Mutations at a nanobody interface on a prefoldin beta subunit

Prefoldin is a chaperone that captures unfolded proteins, and the target here is its beta subunit from a Dothideomycetes fungus. The site poses a mixed chemical problem. Much of it is one helical face, where the acidic Glu69, Glu70 and Glu76 lie among small Ser74 and Ser77, greasy Met73, basic Arg78, and Tyr81 with glycines nearby. A loop adds Asp67, and a strand adds Lys57. A binder must therefore answer charge, polarity and hydrophobic surface within a small area.

Target sequence: MADLQAKLQTLSDEFSKLQSDLQTQISIRQTLSSQEQENLSVQAEFSTLKEHNTVYKLIGPVLLKQDQEEAKMSVESRLGYIQGEIKRVEGLIKDLQDGMEKKRGEIVSTQIALQGGAK

The binder is a nanobody, numbered sequentially along the chain shown.

Starting design: QVQLVESGGGLVQAGGSLRLSCVVSGSISAYYNMGWYRQAPGKQRELVAAINYKDKTKYVDSVKGRFTISKDNAKKTVYLQMNSLKPEDTADYFCNLDDAGKDDEDVWGQGTQVTVSS

In silico complex, binder last:
């Protein structure tokens, strides 16, 4: 039979790990959000281009001419990737938050049991 | 490594048809664009047709209504059905892959020659 104090320590350690994992995913979500906004701005700018406008792609220090339709499709695919990653990370965040809530309940129950079992 | 292998080129009389295939080997993400480009002697490489991961397509005006791009995700293959071919369609045809899930440059095939005789 596990000691209630040892159980409480294990639950607390697990909660701290979930909290750390959650902060990591929140940071990733913020980065993805910034990337999404950058690409939405590029997409909006592309929607105003005329046929004679020239689009360039930066590859290292060099600008290369790029077909307008190819550039538009590239931005669309990059947005699709980013938005899919946002959905995945939001799912992870929800799972971590749910796990932390469950773990919080277990910690409180164990603390109450320690108080009641002191007799 | 990702590689593209084109096939289906050849010599055909004007008005004829050809079907180009481009097989992708290697790992690609779910978020990709593929396309067919062509280059005639002395000219710049130009887009012919493109298809993205959502099956949205784009065609250059000169082939619209005559060419159809399609893909088979299970076979990792992109096709270009070319109907009502004209001598001005004569070119080297190249397959291109732009994988949004990777930090790589676009991947190009070695090309397949299409020659349309009058």
């Amino acid at each position: 039979m596990a000691d209630l104090q040892a159980k409480l320590q294990t639950l607390s350690d697990e909660f701290s790990k979930l909290q750390s994992d959650l902060q990591t995913q929140i940071s990733i979500r913020q980065t993805l959000s910034s990337q999404e906004q950058e690409n939405l701005s590029v997409q909006a700018e592309f929607s105003t281009l005329k046929e004679h406008n020239t689009v360039y792609k930066l590859i290292g220090p060099v600008l290369l001419k790029q077909d307008q339709e190819e550039a538009k499709m590239s931005v669309e695919s990059r947005l699709g990737y980013i938005q899919g990653e946002i959905k995945r990370v939001e799912g992870l965040i929800k799972d971590l938050q749910d796990g932390m809530e469950k773990k919080r309940g277990e910690i409180v129950s164990t603390q109450i049991a320690l108080q009641g079992g002191a007799k | 490594q990702v590689q593209l292998v084109e096939s289906g080129g050849g010599l055909v009389q004007a008005g004829g048809s050809l079907r180009l295939s481009c097989v992708v080997s290697g790992s690609i993400s779910a978020y990709y664009n593929m396309g067919w480009y062509r280059q005639a002697p002395g000219k710049q490489r130009e887009l012919v047709a493109a298809i993205n991961y959502k099956d949205k397509t784009k065609y250059v005006d000169s082939v619209k209504g005559r060419f159809t791009i399609s893909k088979d995700n299970a076979k990792k293959t992109v096709y270009l059905q070319m109907n009502s071919l004209k001598p001005e369609d004569t070119a080297d045809y190249f397959c291109n892959l732009d994988d949004a899930g990777k930090d790589d440059e676009d991947v190009w095939g070695q090309g397949t020659q299409v020659t349309v005789s009058s």

In the starting model, the binder's Tyr31 and Asn33 (CDR1) meet the target's Gly80 and Tyr81, and Met73 and Ser77, respectively. In CDR2, Lys56 and Lys58 pair with Glu76 and Glu69, while Ala50 and Asn52 rest on Met73 and Tyr53 covers Ser77. In CDR3, Asp98 hydrogen-bonds to Ser74, Ala100 touches Ser77, and Asp106 pairs with Lys57 but sits close to the like-charged Glu70. No binding was measured: the structures and the outcomes below are both the output of a prediction model.

The first candidate places valine in place of Tyr31 and methionine in place of Ile51. Tyr31 lies against Gly80 and Tyr81 of the target, and Ile51, in CDR2, only grazes Met73. Computed against the working design, the double mutation is negative for binding, so the starting design stands. The model gives no reliable placement for either new side chain. Valine lacks the aromatic ring of tyrosine, which may weaken the contact with Tyr81, but the two mutations cannot be separated.

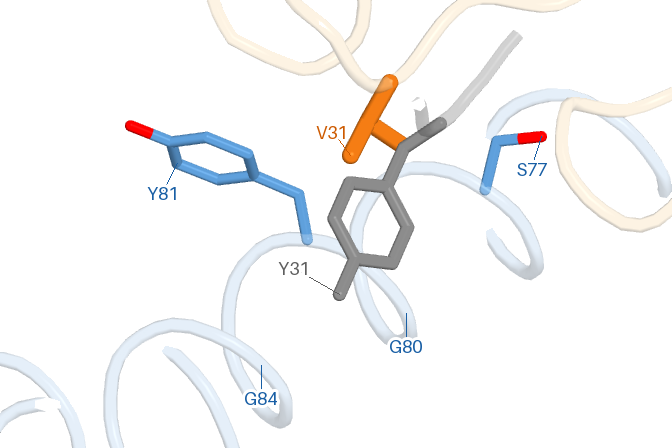
Valine in place of Tyr31, with the target's Ser77, Gly80, Tyr81 and Gly84; the old side chain is gray, the new one orange and the target's residues blue. The close-ups each come from a single predicted structure, whose polar contacts are dashed; the discussion ignores those that don't recur across predictions.

The next candidate carries proline in place of Ala50, which rests on Met73, and tyrosine in place of Gly101, a CDR3 residue in slight contact with Tyr81. The prediction for this pair reads: probably a worse binder. The working design is unchanged. Neither new residue is placed with confidence. Proline restricts the backbone and tyrosine adds bulk where there was no side chain; either could disturb the loops.

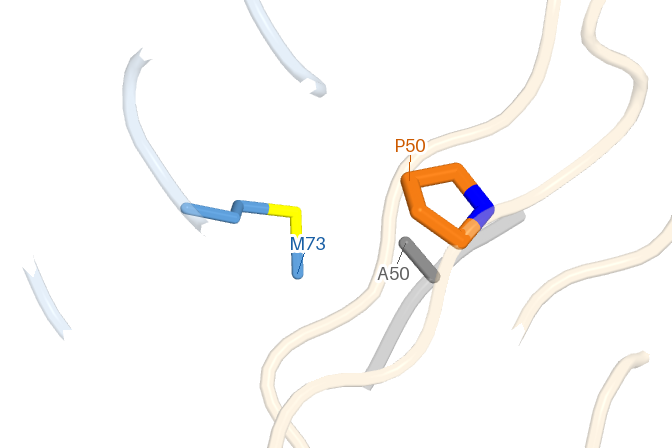
Proline in place of Ala50, with the target's Met73.

Tyrosine in place of Gly101 appears again, now with arginine in place of Lys56, the CDR2 residue that forms a salt bridge with Glu76. Against the working design, this variant is predicted to lose on affinity, and it is set aside. No dependable pose is available. Arginine keeps the positive charge, so charge alone does not account for the loss; the bulk at position 101 may contribute.

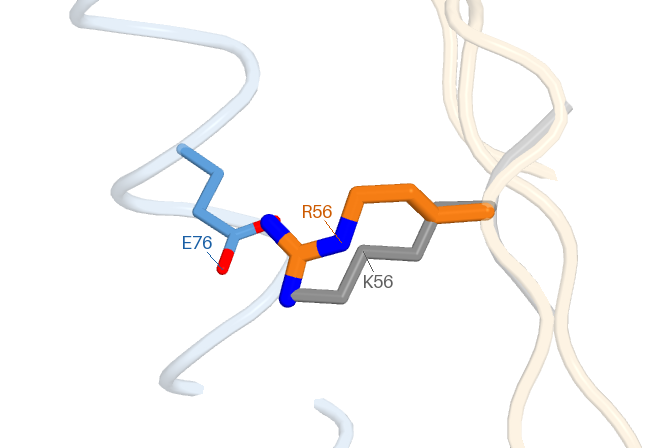
Arginine in place of Lys56, laid onto the earlier design's pose, with the target's Glu76.

A single mutation follows: threonine in place of Asn52, a CDR2 residue lying against Met73. Computed against the working design, the change is positive for binding, and threonine 52 is carried forward. Thr52 still contacts Met73. Its methyl group probably suits the hydrophobic methionine better than the amide of asparagine does.

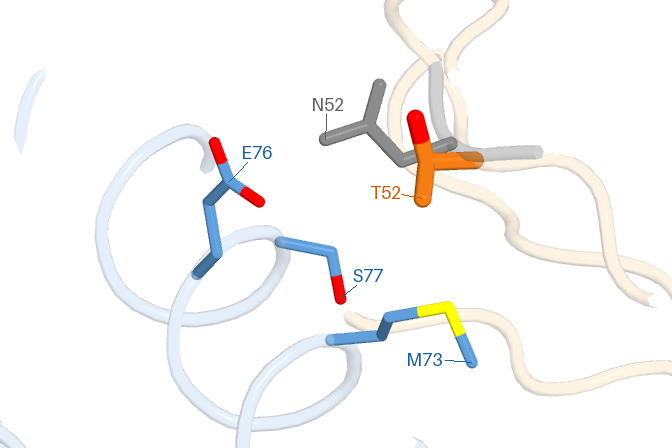
Threonine in place of Asn52, with the target's Met73, Glu76 and Ser77.

In the new working design, glutamine is placed at Tyr31, which covers Gly80 and Tyr81, and leucine at Asp98, which hydrogen-bonds to Ser74. The prediction is emphatic: probably a much worse binder. The pair is dropped. The new contacts are not resolved. Glutamine has no ring, and the leucine side chain cannot hydrogen-bond to Ser74, so either loss, or both, may matter.

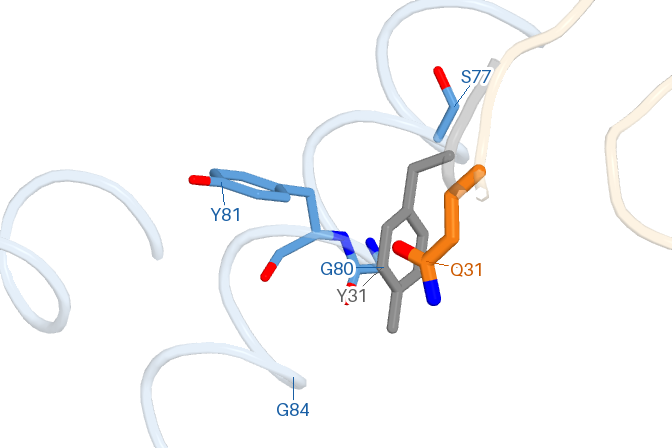
Glutamine in place of Tyr31, laid onto the earlier design's pose, with the target's Ser77, Gly80, Tyr81 and Gly84.

Another candidate combines glutamate in place of Tyr31 with threonine in place of Gly101, which has only a slight contact with Tyr81. Against the working design, the variant is predicted to lose heavily on affinity, and it is not kept. Its side chains have no trustworthy placement. Glutamate brings a negative charge to a spot where Gly80 and Tyr81 offer no positive partner, a plausible but unisolated cause.

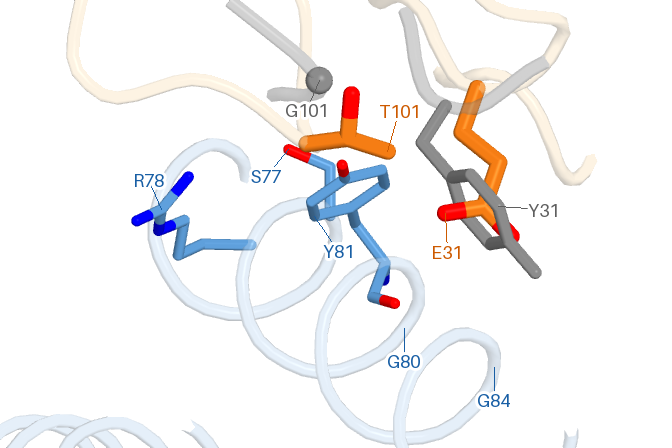
Glutamate in place of Tyr31 and threonine in place of Gly101, laid onto the earlier design's pose, with the target's Ser77, Arg78, Gly80, Tyr81 and Gly84.

The mutations now fall on Tyr53, which covers Ser77 from CDR2, and Asp106 in CDR3, which has no steady target contact in the current model. They become isoleucine and asparagine. Computed against the working design, the pair is strongly negative for binding, and the design stays as it was. The model does not settle either residue. Isoleucine loses the ring and hydroxyl of tyrosine, which may be the costlier change, though this is not tested separately.

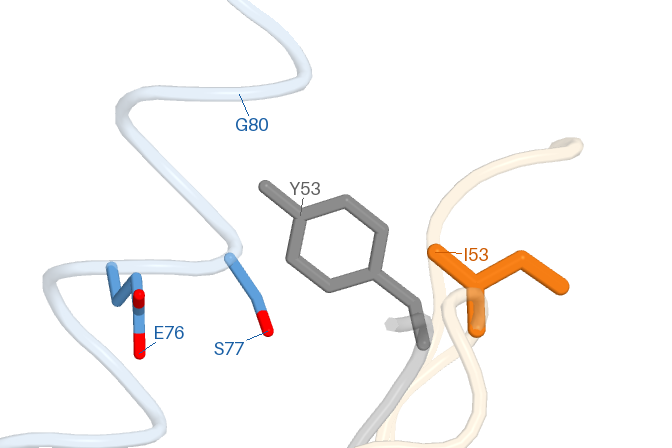
Isoleucine in place of Tyr53, with the target's Glu76, Ser77 and Gly80.

In CDR3, glutamate replaces Ala100 and tyrosine replaces Gly101. Ala100 touches Ser77 and Arg78, and its backbone hydrogen-bonds to Arg78; Gly101 lightly meets Tyr81. The prediction reads: probably a far worse binder. Neither mutation is retained, and neither new side chain has a confident position. A glutamate near Arg78 might be expected to help by charge, so the contacts do not explain the result.

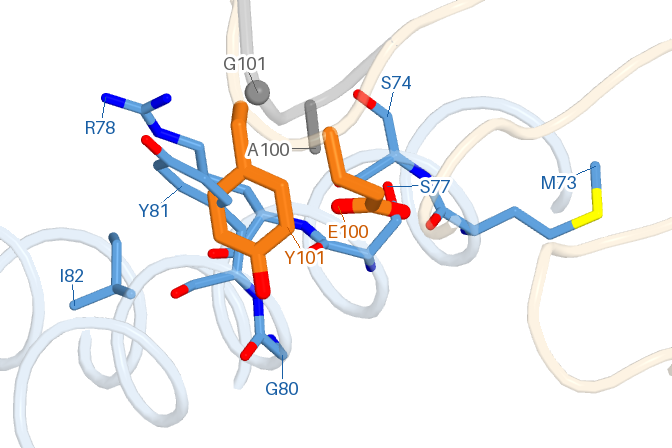
Glutamate in place of Ala100 and tyrosine in place of Gly101, laid onto the earlier design's pose, with the target's Met73, Ser74, Ser77, Arg78, Gly80, Tyr81 and Ile82.

Next, glycine replaces Asn33 and tyrosine replaces Ala100. The Asn33 side chain hydrogen-bonds to Ser77 and to the backbone of Met73, while Ala100 contacts Ser77 and Arg78. Against the working design, the variant is predicted to lose on affinity by a wide margin, and it is rejected. The new arrangement is uncertain. Glycine has no side chain with which to make either of the Asn33 hydrogen bonds, which probably accounts for part of the loss.

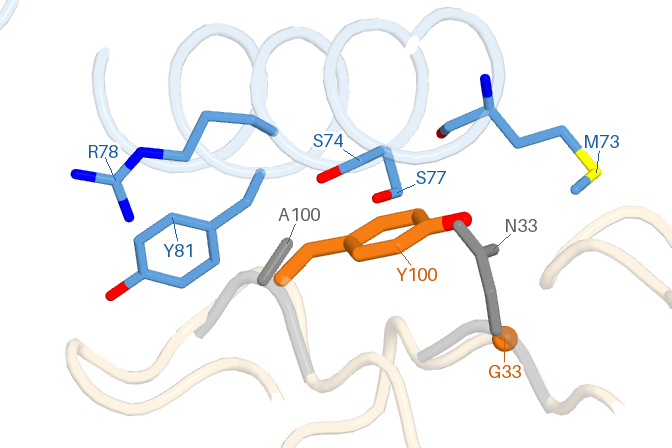
Tyrosine in place of Ala100 and glycine in place of Asn33, laid onto the earlier design's pose, with the target's Met73, Ser74, Ser77, Arg78 and Tyr81.

Phenylalanine in place of Lys58 is tried with tryptophan in place of Ala100. Lys58, in CDR2, forms a salt bridge with Glu69, and Ala100 keeps its contacts with Ser77 and Arg78. Computed against the working design, the combination is strongly negative for binding and goes no further. The new poses are unreliable. Uncharged phenylalanine cannot pair with Glu69, a likely penalty, although the large tryptophan may also be at fault.

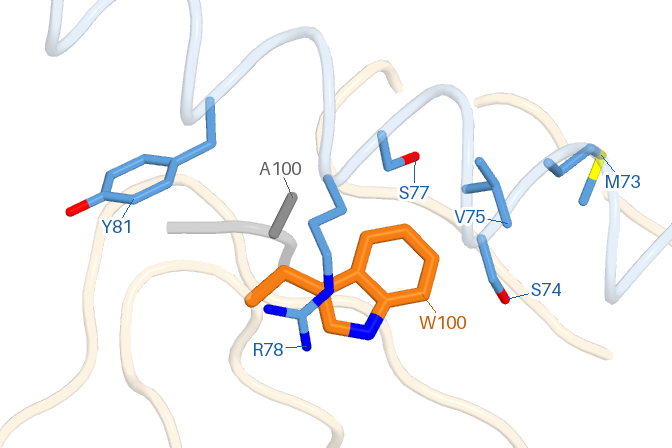
Tryptophan in place of Ala100, with the target's Met73, Ser74, Val75, Ser77, Arg78 and Tyr81.

Two tyrosines are then replaced together: Tyr31, against Gly80 and Tyr81, by leucine, and Tyr53, against Ser77, by threonine. The prediction is again a probable binder of much lower quality, and both tyrosines remain. No firm contacts can be read for the replacements. The candidate removes two aromatic rings from the interface, which may explain the size of the effect.

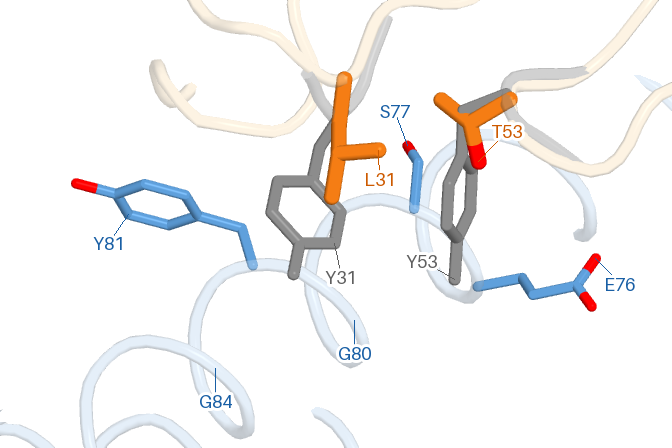
Leucine in place of Tyr31 and threonine in place of Tyr53, laid onto the earlier design's pose, with the target's Glu76, Ser77, Gly80, Tyr81 and Gly84.

Within CDR1, glutamate replaces Tyr31 and tyrosine replaces Asn33, the residue hydrogen-bonded to Ser77 and the Met73 backbone. Against the working design, this variant is predicted to lose by a large margin on affinity, and it is discarded. Its poses are not dependable. Tyrosine is much bulkier than asparagine and may not fit the same space, while glutamate again gives up the ring at position 31.

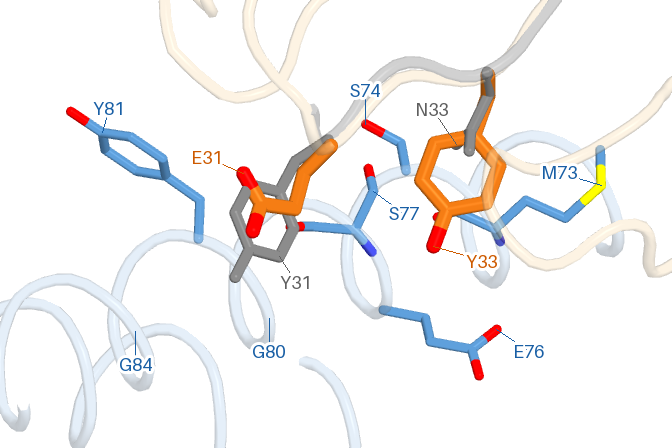
Tyrosine in place of Asn33 and glutamate in place of Tyr31, laid onto the earlier design's pose, with the target's Met73, Ser74, Glu76, Ser77, Gly80, Tyr81 and Gly84.

Arginine in place of Lys58 is tested alone. The lysine forms a salt bridge with Glu69. Computed against the working design, the mutation is flat for binding, and lysine is retained. Arg58 lies against Glu69, but no salt bridge is seen. The positive charge is preserved, which fits a nearly neutral exchange.

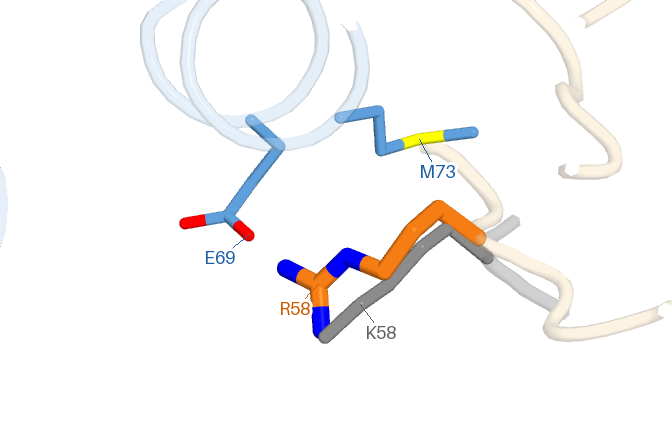
Arginine in place of Lys58, with the target's Glu69 and Met73.

Serine now replaces Asn33, with its hydrogen bonds to Ser77 and the Met73 backbone, and leucine replaces Gly101, beside Tyr81. The prediction is of a probable and much worse binder, so the pair is not adopted. The model leaves both side chains unresolved. Serine is polar but shorter than asparagine and may not reach the same partners; leucine's added bulk is an alternative cause.

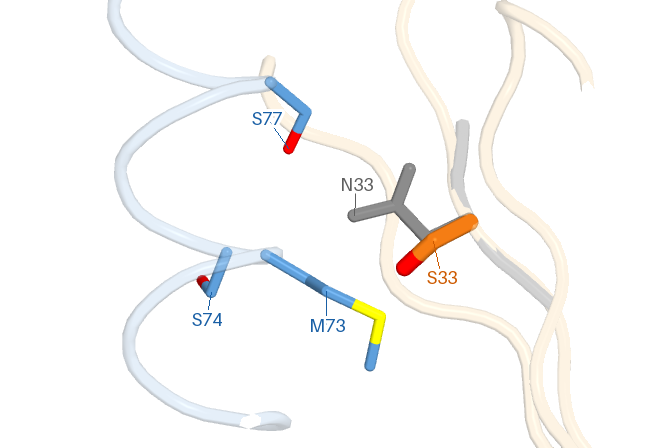
Serine in place of Asn33, laid onto the earlier design's pose, with the target's Met73, Ser74 and Ser77.

In CDR3, isoleucine replaces Asp98, which hydrogen-bonds to Ser74, and phenylalanine replaces Ala100, which touches Ser77 and Arg78. Against the working design, the variant is predicted to win on affinity, and both mutations are carried forward. Phe100 covers Ser74, Ser77 and Arg78, Ile98 only brushes Ser74, and Lys58 now also contacts Met73. The broader surface of phenylalanine probably outweighs the lost hydrogen bond, though the pair is not separated.

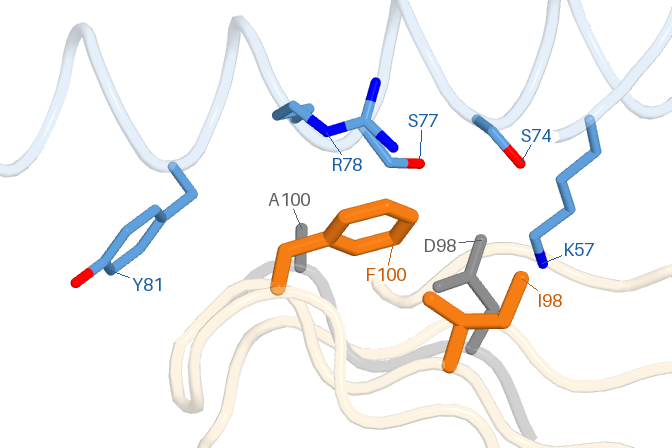
Phenylalanine in place of Ala100 and isoleucine in place of Asp98, with the target's Lys57, Ser74, Ser77, Arg78 and Tyr81.

From this new working design, serine replaces Tyr31, still against Gly80 and Tyr81, and threonine replaces Phe100. Computed against the working design, the double mutation is strongly negative for binding and is dropped. No reliable new contacts emerge. Both replacements are small and lack a ring, so the interface probably loses hydrophobic contact.

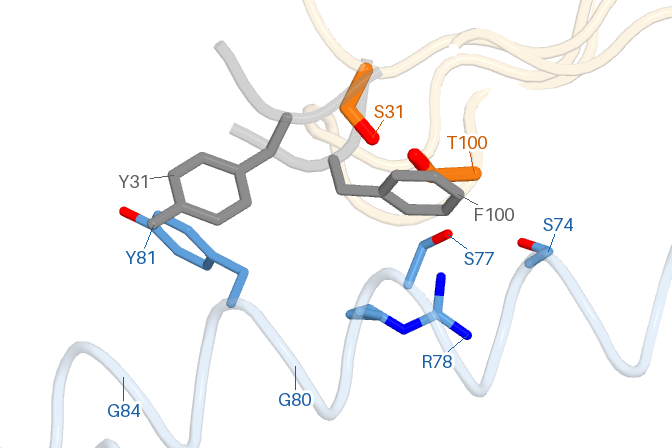
Threonine in place of Phe100 and serine in place of Tyr31, with the target's Ser74, Ser77, Arg78, Gly80, Tyr81 and Gly84.

Valine in place of Ile51, which grazes Met73, is paired with isoleucine in place of Gly101, which grazes Tyr81. The prediction reads: probably a worse binder, and the working design is kept. Here the contacts are visible. Ile101 does lie against Tyr81, but Val51 has no steady contact, Tyr31 no longer meets Gly80, and the salt bridge between the binder's Asp104 and the target's Arg78 disappears. The added contact probably does not repay these losses.

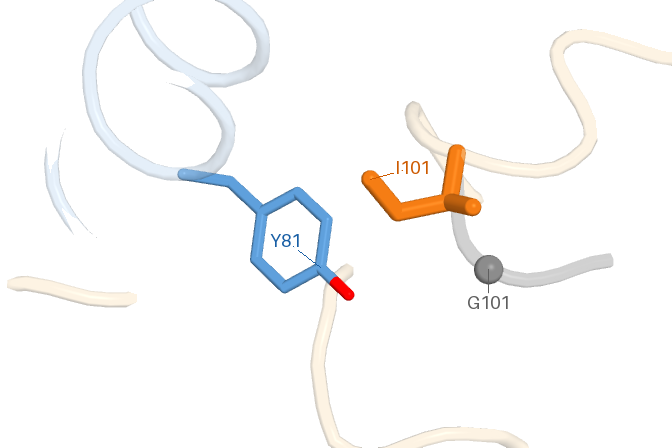
Isoleucine in place of Gly101, with the old binder laid onto the new pose and the target's Tyr81.

A conservative-looking pair follows: phenylalanine in place of Tyr31 and tryptophan in place of Phe100, which covers Ser74, Ser77 and Arg78. Against the working design, the variant is predicted to lose heavily on affinity, and it is abandoned. The poses are uncertain. Both positions stay aromatic, so the loss may come from the missing tyrosine hydroxyl, the larger tryptophan, or both.

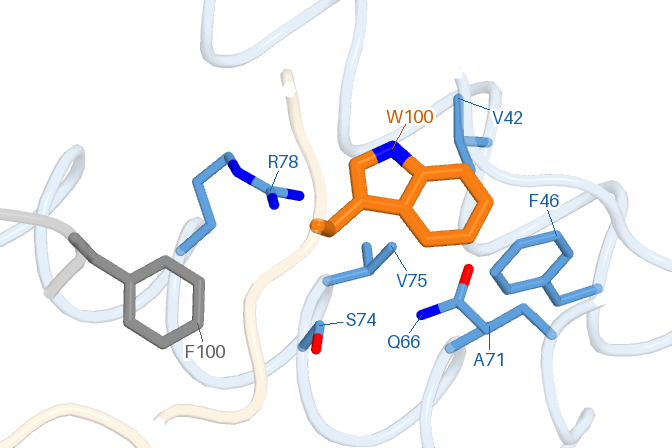
Tryptophan in place of Phe100, laid onto the earlier design's pose, with the target's Val42, Phe46, Gln66, Ala71, Ser74, Val75 and Arg78.

Finally, isoleucine replaces Thr57, a CDR2 residue without steady contact, and arginine replaces Lys58, which pairs with Glu69 and touches Met73. Computed against the working design, the pair is positive for binding, and both mutations are carried forward. Arg58 forms a salt bridge with Asp67 while lying against Glu69 and Met73; Ile57 grazes Met73. Lys56 gains contact with Met73 as Ala50 loses it. The wider acidic contact probably helps, but credit cannot be assigned to either mutation.

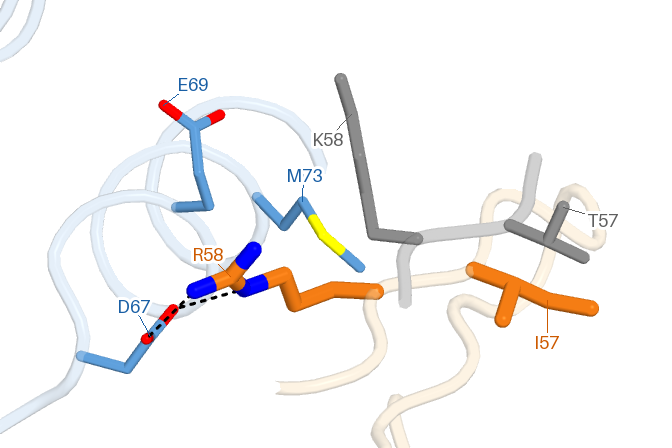
Arginine in place of Lys58 and isoleucine in place of Thr57, with the target's Asp67, Glu69 and Met73.

This last candidate is the overall best. It carries threonine 52, isoleucine 57, arginine 58, isoleucine 98 and phenylalanine 100, and is predicted to bind far better than the starting design, with moderate confidence in its interface.

Final design: QVQLVESGGGLVQAGGSLRLSCVVSGSISAYYNMGWYRQAPGKQRELVAAITYKDKIRYVDSVKGRFTISKDNAKKTVYLQMNSLKPEDTADYFCNLIDFGKDDEDVWGQGTQVTVSS

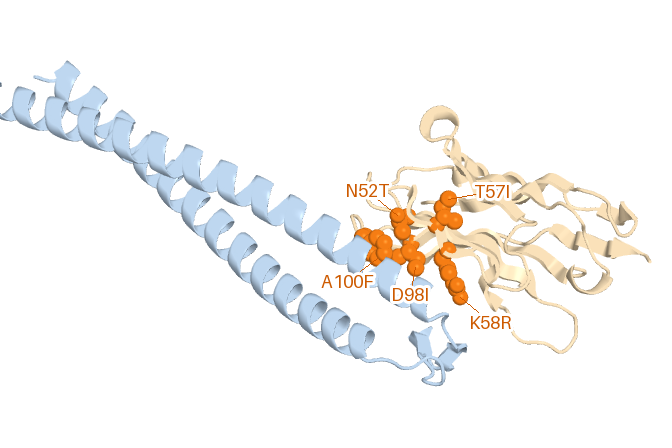
The whole final complex, with the target pale blue, the binder pale orange and the side chains that differ from the start as orange spheres.

Taken together, the predictions favor a binder that keeps tyrosine at position 31 against Gly80 and Tyr81. Every replacement tried there loses, whether aliphatic, polar, acidic or phenylalanine, although always alongside another mutation. With the same reservation, they favor asparagine at 33, where a side chain can hydrogen-bond to Ser77, and tyrosine at 53 over Ser77. Position 52 gives the clearest lesson: threonine, tested alone, improves on asparagine against Met73.

The acidic patch calls for positive charge. Lysine at 56 pairs with Glu76, and a basic residue at 58 serves Glu69 and Asp67. Arginine at 58 is neutral alone in the earlier design and favorable only later, with isoleucine 57, so its benefit may depend on context. Phenylalanine at 58 is best avoided, though its test also included a tryptophan at 100.

Position 100 favors phenylalanine over Ser74, Ser77 and Arg78, in company with isoleucine 98. Aromaticity alone is not enough, since tyrosine and tryptophan at 100 appear only in losing pairs. Glycine at 101 is the safer choice, as every larger residue tried there accompanies a loss. Asp104 and Asp106 are worth keeping for their modelled salt bridges with Arg78 and Lys57, although neither contribution is isolated.